# Substitutions in a minibinder against a Pseudomonas DUF1652 protein

The target is a DUF1652 domain-containing protein from Pseudomonas.

Target sequence: MMTLGLCSLELRNIIECAFLPAHCTCTLAPDQSLTVQVTDPVTGQVELMVTGISTDRLNSSRAISVLISELRQDLEHNRTTFPHALAG

Starting binder sequence: SLNLNRPFTDAQFERFFYFVMIVLPEDRIKRLIKKAGDPNLVEFYREIENLDDDKEKMRIALKYRDSLEIFLKDAIREMIREAPESLKFFIRN

The predicted pose of the binder on its target:
Amino acid sequence: MMTLGLCSLELRNIIECAFLPAHCTCTLAPDQSLTVQVTDPVTGQVELMVTGISTDRLNSSRAISVLISELRQDLEHNRTTFPHALAG
Amino acid sequence: SLNLNRPFTDAQFERFFYFVMIVLPEDRIKRLIKKAGDPNLVEFYREIENLDDDKEKMRIALKYRDSLEIFLKDAIREMIREAPESLKFFIRN
């Protein structure tokens, strides 16, 4: 995030906010890879788990937007394949 | 603390611009611009939609700062109403 002036905390917060109201935890490993987990806040069911996301090319707003779009697409795919069993 | 009734500082404007433009899906940004009915926002979006360079995006954003500040505040208000958790990001920073 150096070219945007965003620190790693801001990057992780942006990604986590992109999936609200679902609960998203974005963690940065020592090797500078990201792990993104999205869970249903009602059931706690994990709806998306992606590890090993390279941060080397996350140096622009477009790159971050593309990542978020891809994760949203994956999440929607998982929700369609494994629909939520309980509503609240 | 965040007070959307005050003008943004330069740092706040930059932070909220990138936050909103990254977090909201493109189709939602387009719908919000259309709803606002401000021709300056339409021109702003036309100038940036195919740009990859963040420095150039910010230069253009500053050209439309008055219209964008209103737009960003409205978008943030919507985000807070939909997901109060988004307020945590702004409070901590």
């Amino acid at each position: 995030m150096m070219t945007l002036g965003l620190c790693s905390l801001e990057l992780r917060n942006i990604i986590e906010c992109a999936f609200l109201p679902a609960h998203c935890t974005c963690t940065l490993a020592p090797d500078q890879s990201l792990t993104v987990q999205v869970t249903d806040p009602v059931t706690g069911q994990v709806e998306l788990m992606v590890t090993g996301i390279s941060t080397d090319r996350l140096n622009s707003s477009r790159a971050i937007s593309v990542l978020i779009s891809e994760l949203r697409q994956d999440l929607e795919h998982n929700r369609t394949t494994f629909p939520h069993a309980l509503a609240g | 603390s965040l007070n959307l009734n005050r003008p943004f500082t330069d740092a706040q404007f930059e932070r909220f611009f990138y936050f909103v433009m990254i977090v909201l899906p493109e189709d939602r940004i387009k719908r919000l611009i259309k709803k606002a009915g401000d021709p300056n926002l339409v021109e702003f979006y036309r100038e940036i939609e195919n740009l990859d360079d963040d420095k150039e995006k910010m230069r253009i954003a500053l050209k439309y700062r008055d219209s964008l500040e209103i737009f960003l505040k409205d978008a943030i208000r919507e985000m807070i109403r939909e997901a109060p958790e988004s307020l945590k990001f702004f409070i901590r920073n």

All structures and binding effects described here are computed predictions, and none has been measured in an experiment.

## Helices 4 and 5 of the binder

What does D54Y do to the starting design, which serves as the first baseline? Asp54, on binder helix 4, rests against the target's Leu4, Ser60 and Ser61, and hydrogen-bonds to the backbone and side chain of Ser61.

Result: Predicted affinity is much lower, and Asp54 stays. The mutant cannot be placed reliably on the target. A bulky aromatic ring probably cannot reproduce the close hydrogen bonding of a short carboxylate.

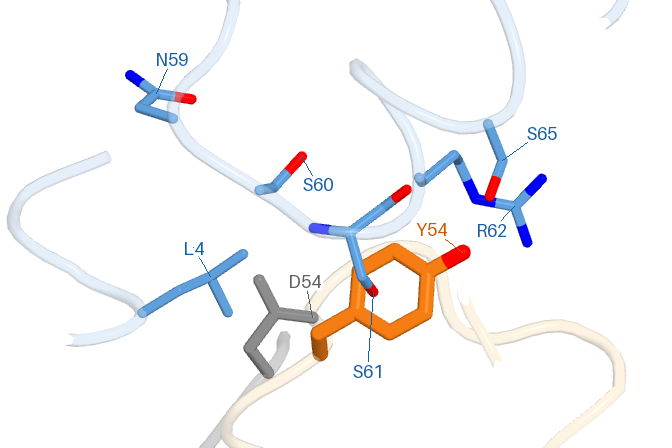
D54Y laid onto the baseline pose near target Leu4, Ser60, Ser61 and Arg62, with the old side chain in gray, the new one in orange and target residues in blue. Dashes in these pictures mark polar contacts in a single prediction; a bond that most other predictions lack is treated as absent in the text.

How does F89W, a larger ring on binder helix 5, compare? Phe89 lies against the target's Glu10, Asn13 and Ile14.

Result: The substitution is predicted to be neutral, so the baseline stands. Of those neighbors, Trp89 keeps only Asn13, which suggests that the other contacts contribute little here.

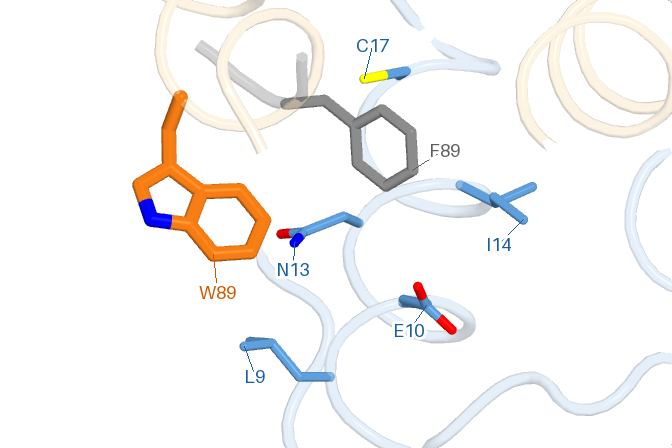
F89W beside target Glu10, Asn13, Ile14 and Cys17.

What happens when E85H removes a negative charge from the same helix? Binder Glu85 only grazes the target's Leu20.

Result: Predicted affinity is about the same, and the mutant is set aside. His85 has no lasting contact with the target, while elsewhere binder Lys57 comes near the similarly charged target Arg62. Position 85 seems to be peripheral in this design.

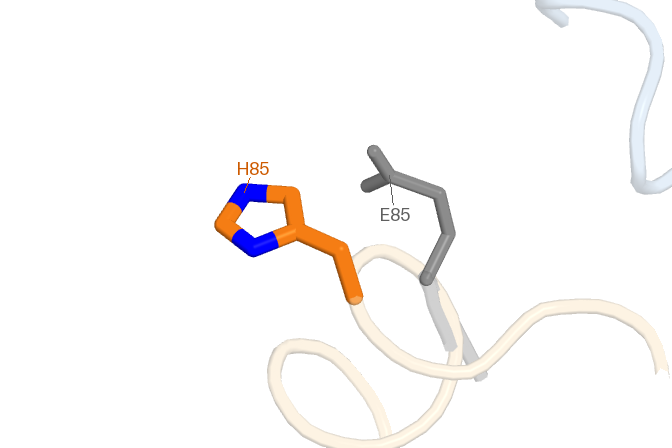
E85H with the old binder laid onto the new pose and no target residue near enough to draw.

What if F89Q replaces a ring with a polar amide? In the baseline, binder Phe89 still contacts the target's Glu10, Asn13 and Ile14.

Result: There is little change in predicted affinity, and the baseline is kept. Gln89 merely brushes target Asn13 and Glu16. Since the ring can be enlarged or removed with little effect, phenylalanine probably supplies little of the modelled binding here.

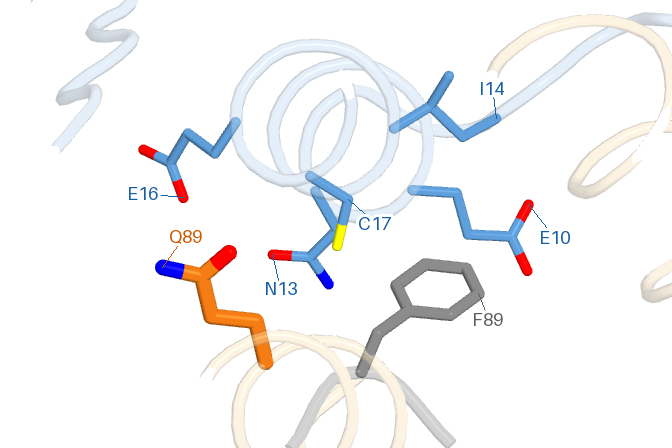
F89Q with target Glu10, Asn13, Ile14 and Glu16.

How does the design fare when D54A trims a side chain to a methyl group? Binder Asp54 sits against the target's Leu4 and Ser60 and hydrogen-bonds to Ser61.

Result: D54A is predicted to be strongly deleterious and is not kept. No dependable bound arrangement emerges. Small alanine and large tyrosine share this outcome, so the likely common cause is the missing carboxylate. Target Ser61 lies at the start of a helix, where exposed backbone NH groups make good partners for aspartate.

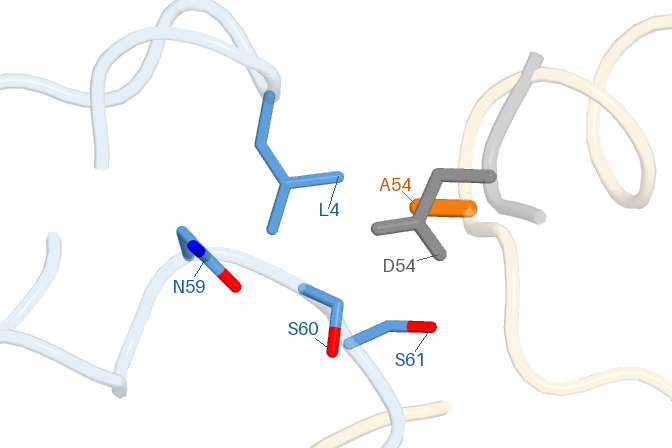
D54A laid onto the baseline pose, with target Leu4, Asn59, Ser60 and Ser61.

## Helix 1 of the binder

What is the effect of V23E, which introduces a charge on helix 1? Binder Val23 touches the target's Ile14, and its backbone hydrogen-bonds to target Arg72.

Result: Predicted affinity is far lower, so Val23 remains. The modelling yields no trustworthy position for this mutant on the target. Burying a carboxylate beside isoleucine would strip away its water without replacing those interactions, a plausible reason for the loss.

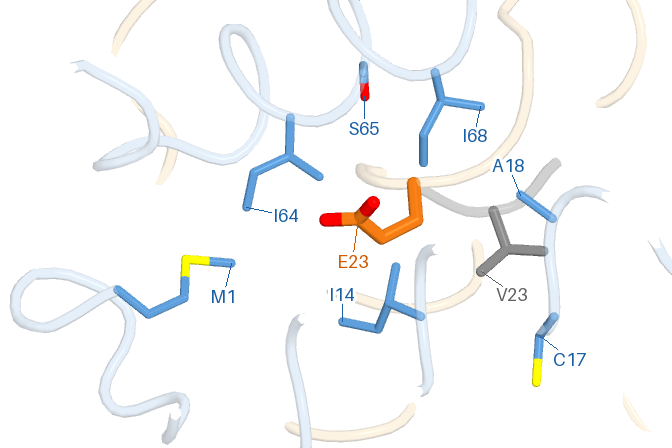
V23E laid onto the baseline pose among target Ile14, Cys17, Ala18, Ile64 and Ile68.

What follows when Y18F removes a hydroxyl group? Binder Tyr18 leans on the target's Leu4 and Ser61.

Result: Predicted affinity is higher, and Y18F becomes the baseline. Phe18 stays against Ser61, although the Leu4 contact is absent from this model. The contacts alone do not explain the gain. One possibility is that a plain ring is easier to bury than one whose hydroxyl has no partner on the target.

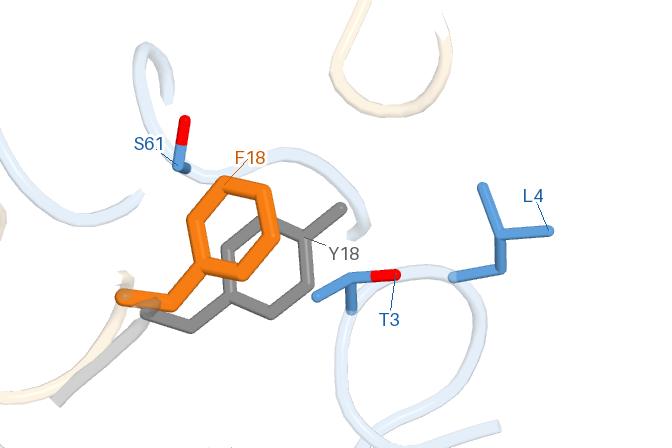
Y18F next to target Thr3, Leu4 and Ser61.

## Helix 5 and the adjoining loop

How does F89Y, which adds a hydroxyl, affect the Y18F baseline? In this design, binder Phe89 makes only glancing contact with the target's Asn13.

Result: The substitution is predicted to be beneficial, making Y18F+F89Y the baseline. Tyr89 settles against target Asn13, Glu16, Cys17 and Leu20. A ring with a polar tip may suit this mixed polar and nonpolar patch. Neither tryptophan nor glutamine fits so broadly, though both are tested without Y18F, so the comparison is imperfect.

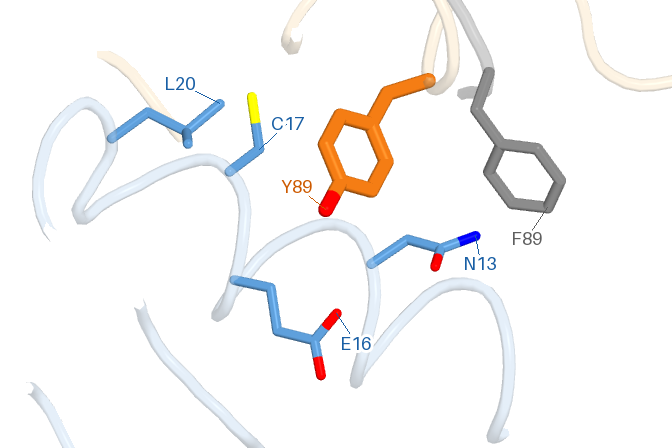
F89Y with the old binder laid onto the new pose, beside target Asn13, Glu16, Cys17 and Leu20.

What does shortening a nearby side chain with I91A do? Binder Ile91, in the loop after helix 5, has no consistent contact with the target.

Result: Predicted affinity is essentially unchanged, and the baseline holds. Ala91 does not engage the target either, which probably explains why its size matters little.

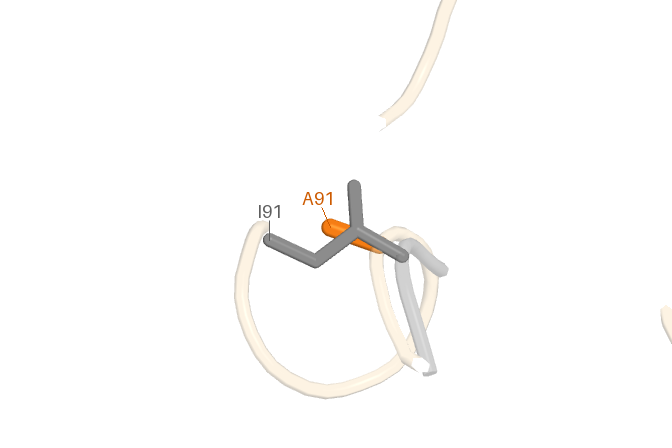
I91A, with no target residue close enough to be shown.

## Around the target's Ser61 and Arg62

How does N50E, an added negative charge in a binder loop, compare with the baseline? Asn50 lightly touches the target's Arg62.

Result: Predicted affinity is lower, and Asn50 is retained. Glu50 forms no stable contact with the target, despite the nearby arginine. Binder Ser86 gains contact with target Leu20, but binder Phe19, Val23 and Glu85 lose target Asn13, Ala18 and Leu20, respectively. The cost may come from this altered packing elsewhere. An opposite charge nearby does not guarantee a salt bridge.

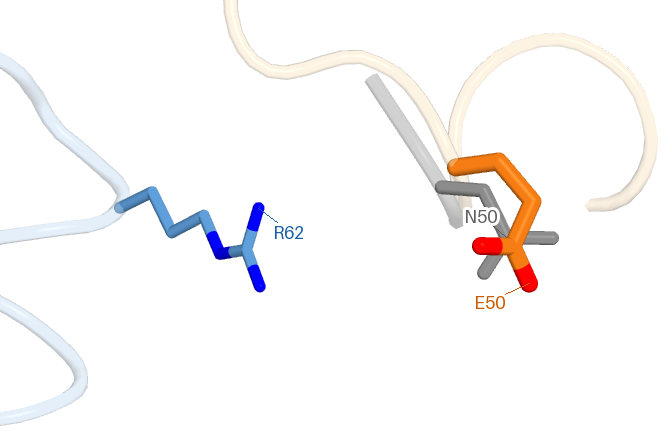
N50E near target Arg62.

What happens when E49D keeps the charge but shortens the side chain? Glu49, on binder helix 3, hydrogen-bonds through its backbone to the target's Arg62.

Result: E49D is predicted to be neutral and is not carried forward. Asp49 has no persistent target contact, while binder Ala83 picks up target Pro21. The backbone hydrogen bond appears dispensable, unless the new contact offsets its loss.

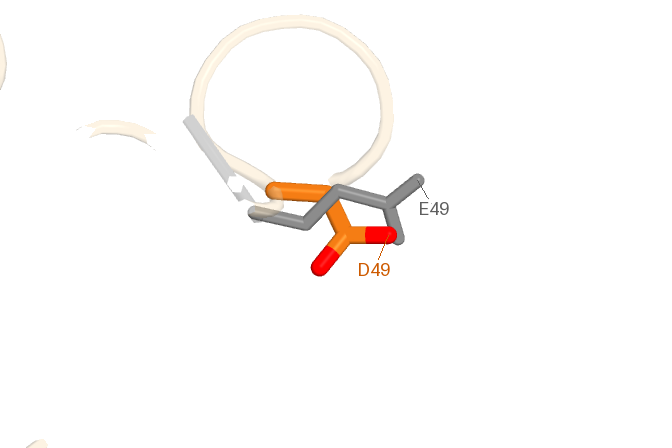
E49D, with no target residue within drawing range.

What does F18N, a small polar side chain on helix 1, change? In the current baseline, binder Phe18 contacts both Leu4 and Ser61 of the target.

Result: The mutant has much lower predicted affinity, so Phe18 stays. Asn18 reaches only Leu4. The salt bridge from binder Arg15 to target Glu10 disappears, as do the contacts of binder Phe19 with target Asn13 and binder Val23 with target Cys17, although binder Phe90 now meets Asn13. With phenylalanine ahead of tyrosine and asparagine far behind phenylalanine, a nonpolar ring here likely helps seat helix 1.

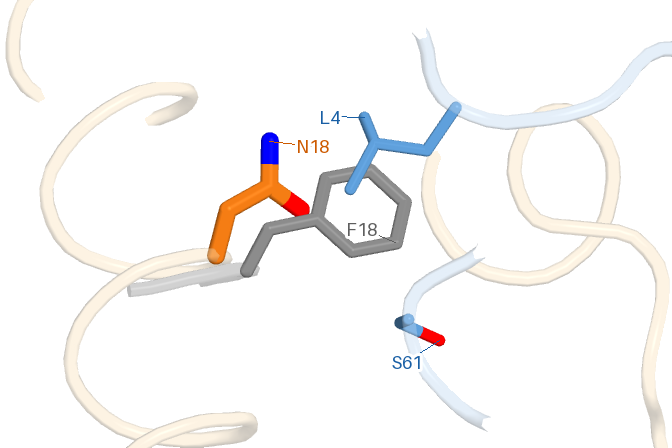
F18N beside target Leu4 and Ser61.

## The edges of the interface

What is the effect of the bulkier side chain in M79W? Met79, on binder helix 4, just reaches the target's Cys17.

Result: This substitution is predicted to be strongly deleterious, and the baseline is unchanged. Trp79 makes fuller contact with Cys17, but binder Phe19 loses target Asn13 and binder Val23 loses target Ile14. The indole may act as a wedge, gaining local contact at the expense of helix 1.

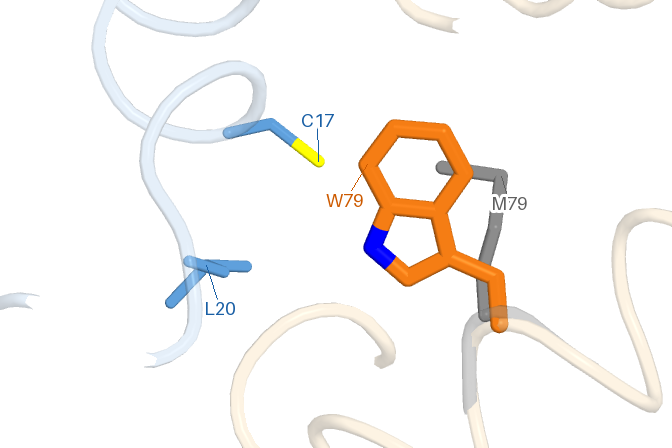
M79W with target Cys17 and Leu20.

How does E49W fare on helix 3? Binder Glu49 meets the target through its backbone hydrogen bond to Arg62.

Result: Predicted affinity is lower, and Glu49 is kept. Trp49 finds no regular partner on the target, and the binder shifts position. Binder Leu87 gains target Cys17, while binder Phe19 and Tyr89 lose target Asn13 and binder Glu85 loses target Leu20. Aspartate gives up the same hydrogen bond with no predicted penalty, so the shift is the likelier cause.

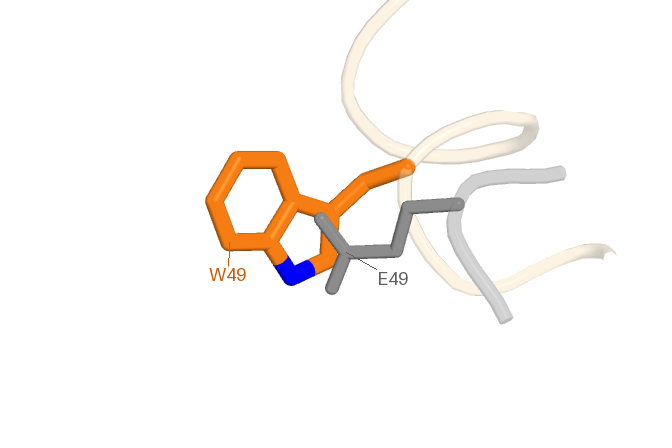
E49W, with no target residue near enough to appear.

What does S86W do on helix 5? The binder's small Ser86 skims the target's Cys17 and Leu20.

Result: S86W is predicted to be deleterious and is dropped. Trp86 presses against both of those residues, yet binder Phe19 separates from target Asn13, and binder Val23 from target Ile14 and Cys17. As at position 79, added bulk seems to loosen the fit of helix 1.

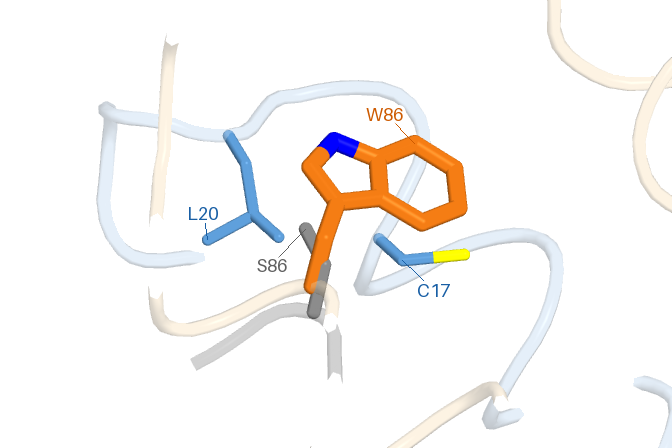
S86W next to target Cys17 and Leu20.

What about S86K, which puts a flexible, positively charged side chain there? Binder Ser86 again starts with only faint contact to the target's Cys17 and Leu20.

Result: Predicted affinity is lower, so Ser86 remains. Lys86 forms a salt bridge with target Glu16 and lies along Leu20. However, binder Phe19, Val23 and Glu85 lose target Asn13, Ala18 and Leu20, respectively. Lysine and tryptophan differ chemically but are both much larger than serine, which suggests that space is limited here.

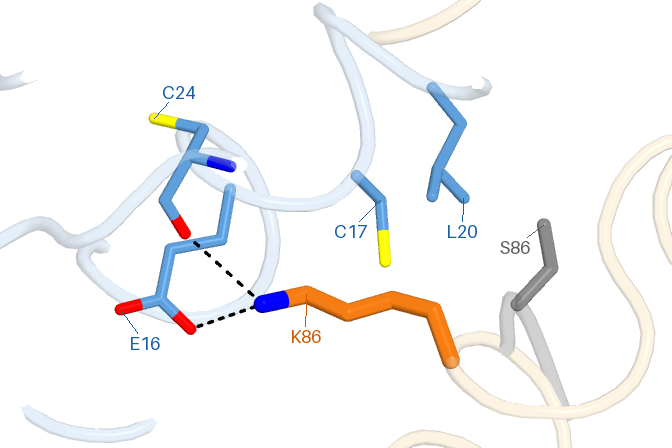
S86K with the old binder laid onto the new pose, near target Glu16, Cys17, Leu20 and Cys24.

## The whole interface

The best design is Y18F+F89Y, whose predicted affinity is much higher than that of the starting binder and whose interface is modelled with confidence.

Final binder sequence: SLNLNRPFTDAQFERFFFFVMIVLPEDRIKRLIKKAGDPNLVEFYREIENLDDDKEKMRIALKYRDSLEIFLKDAIREMIREAPESLKYFIRN

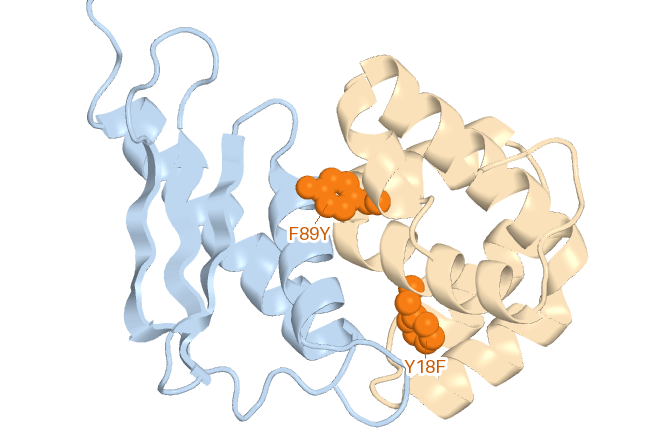
The whole final complex, with the target in pale blue, the binder in pale orange and the Y18F+F89Y side chains as orange spheres.

The predictions favor a binder whose helix 1 presents a nonpolar face to this target. Binder Phe18 covers target Leu4 and Ser61, while binder Phe19, Ile22 and Val23 gather around target Ile14. Among the residues tried, position 18 does best with a plain aromatic ring and position 23 with a compact hydrophobic side chain. On helix 4, position 54 favors aspartate, hydrogen-bonded to target Ser61. On helix 5, position 89 favors tyrosine, spanning target Asn13, Glu16, Cys17 and Leu20.

Salt bridges from binder Arg15 to target Glu10 and from binder Asp52 to target Arg62 also appear in the model, although those binder positions, like 19 and 22, are not tested by substitution. Binder positions 85 and 91 tolerate the changes tried, and position 49 accepts either acidic residue.

The predictions argue against replacing the binder's Asp54, placing a negative charge at 23 or 50, putting a small polar residue at 18, or adding bulk at 49, 79 or 86. They favor preserving the fit of helix 1 over gaining a contact, even a salt bridge, at the edge of the interface.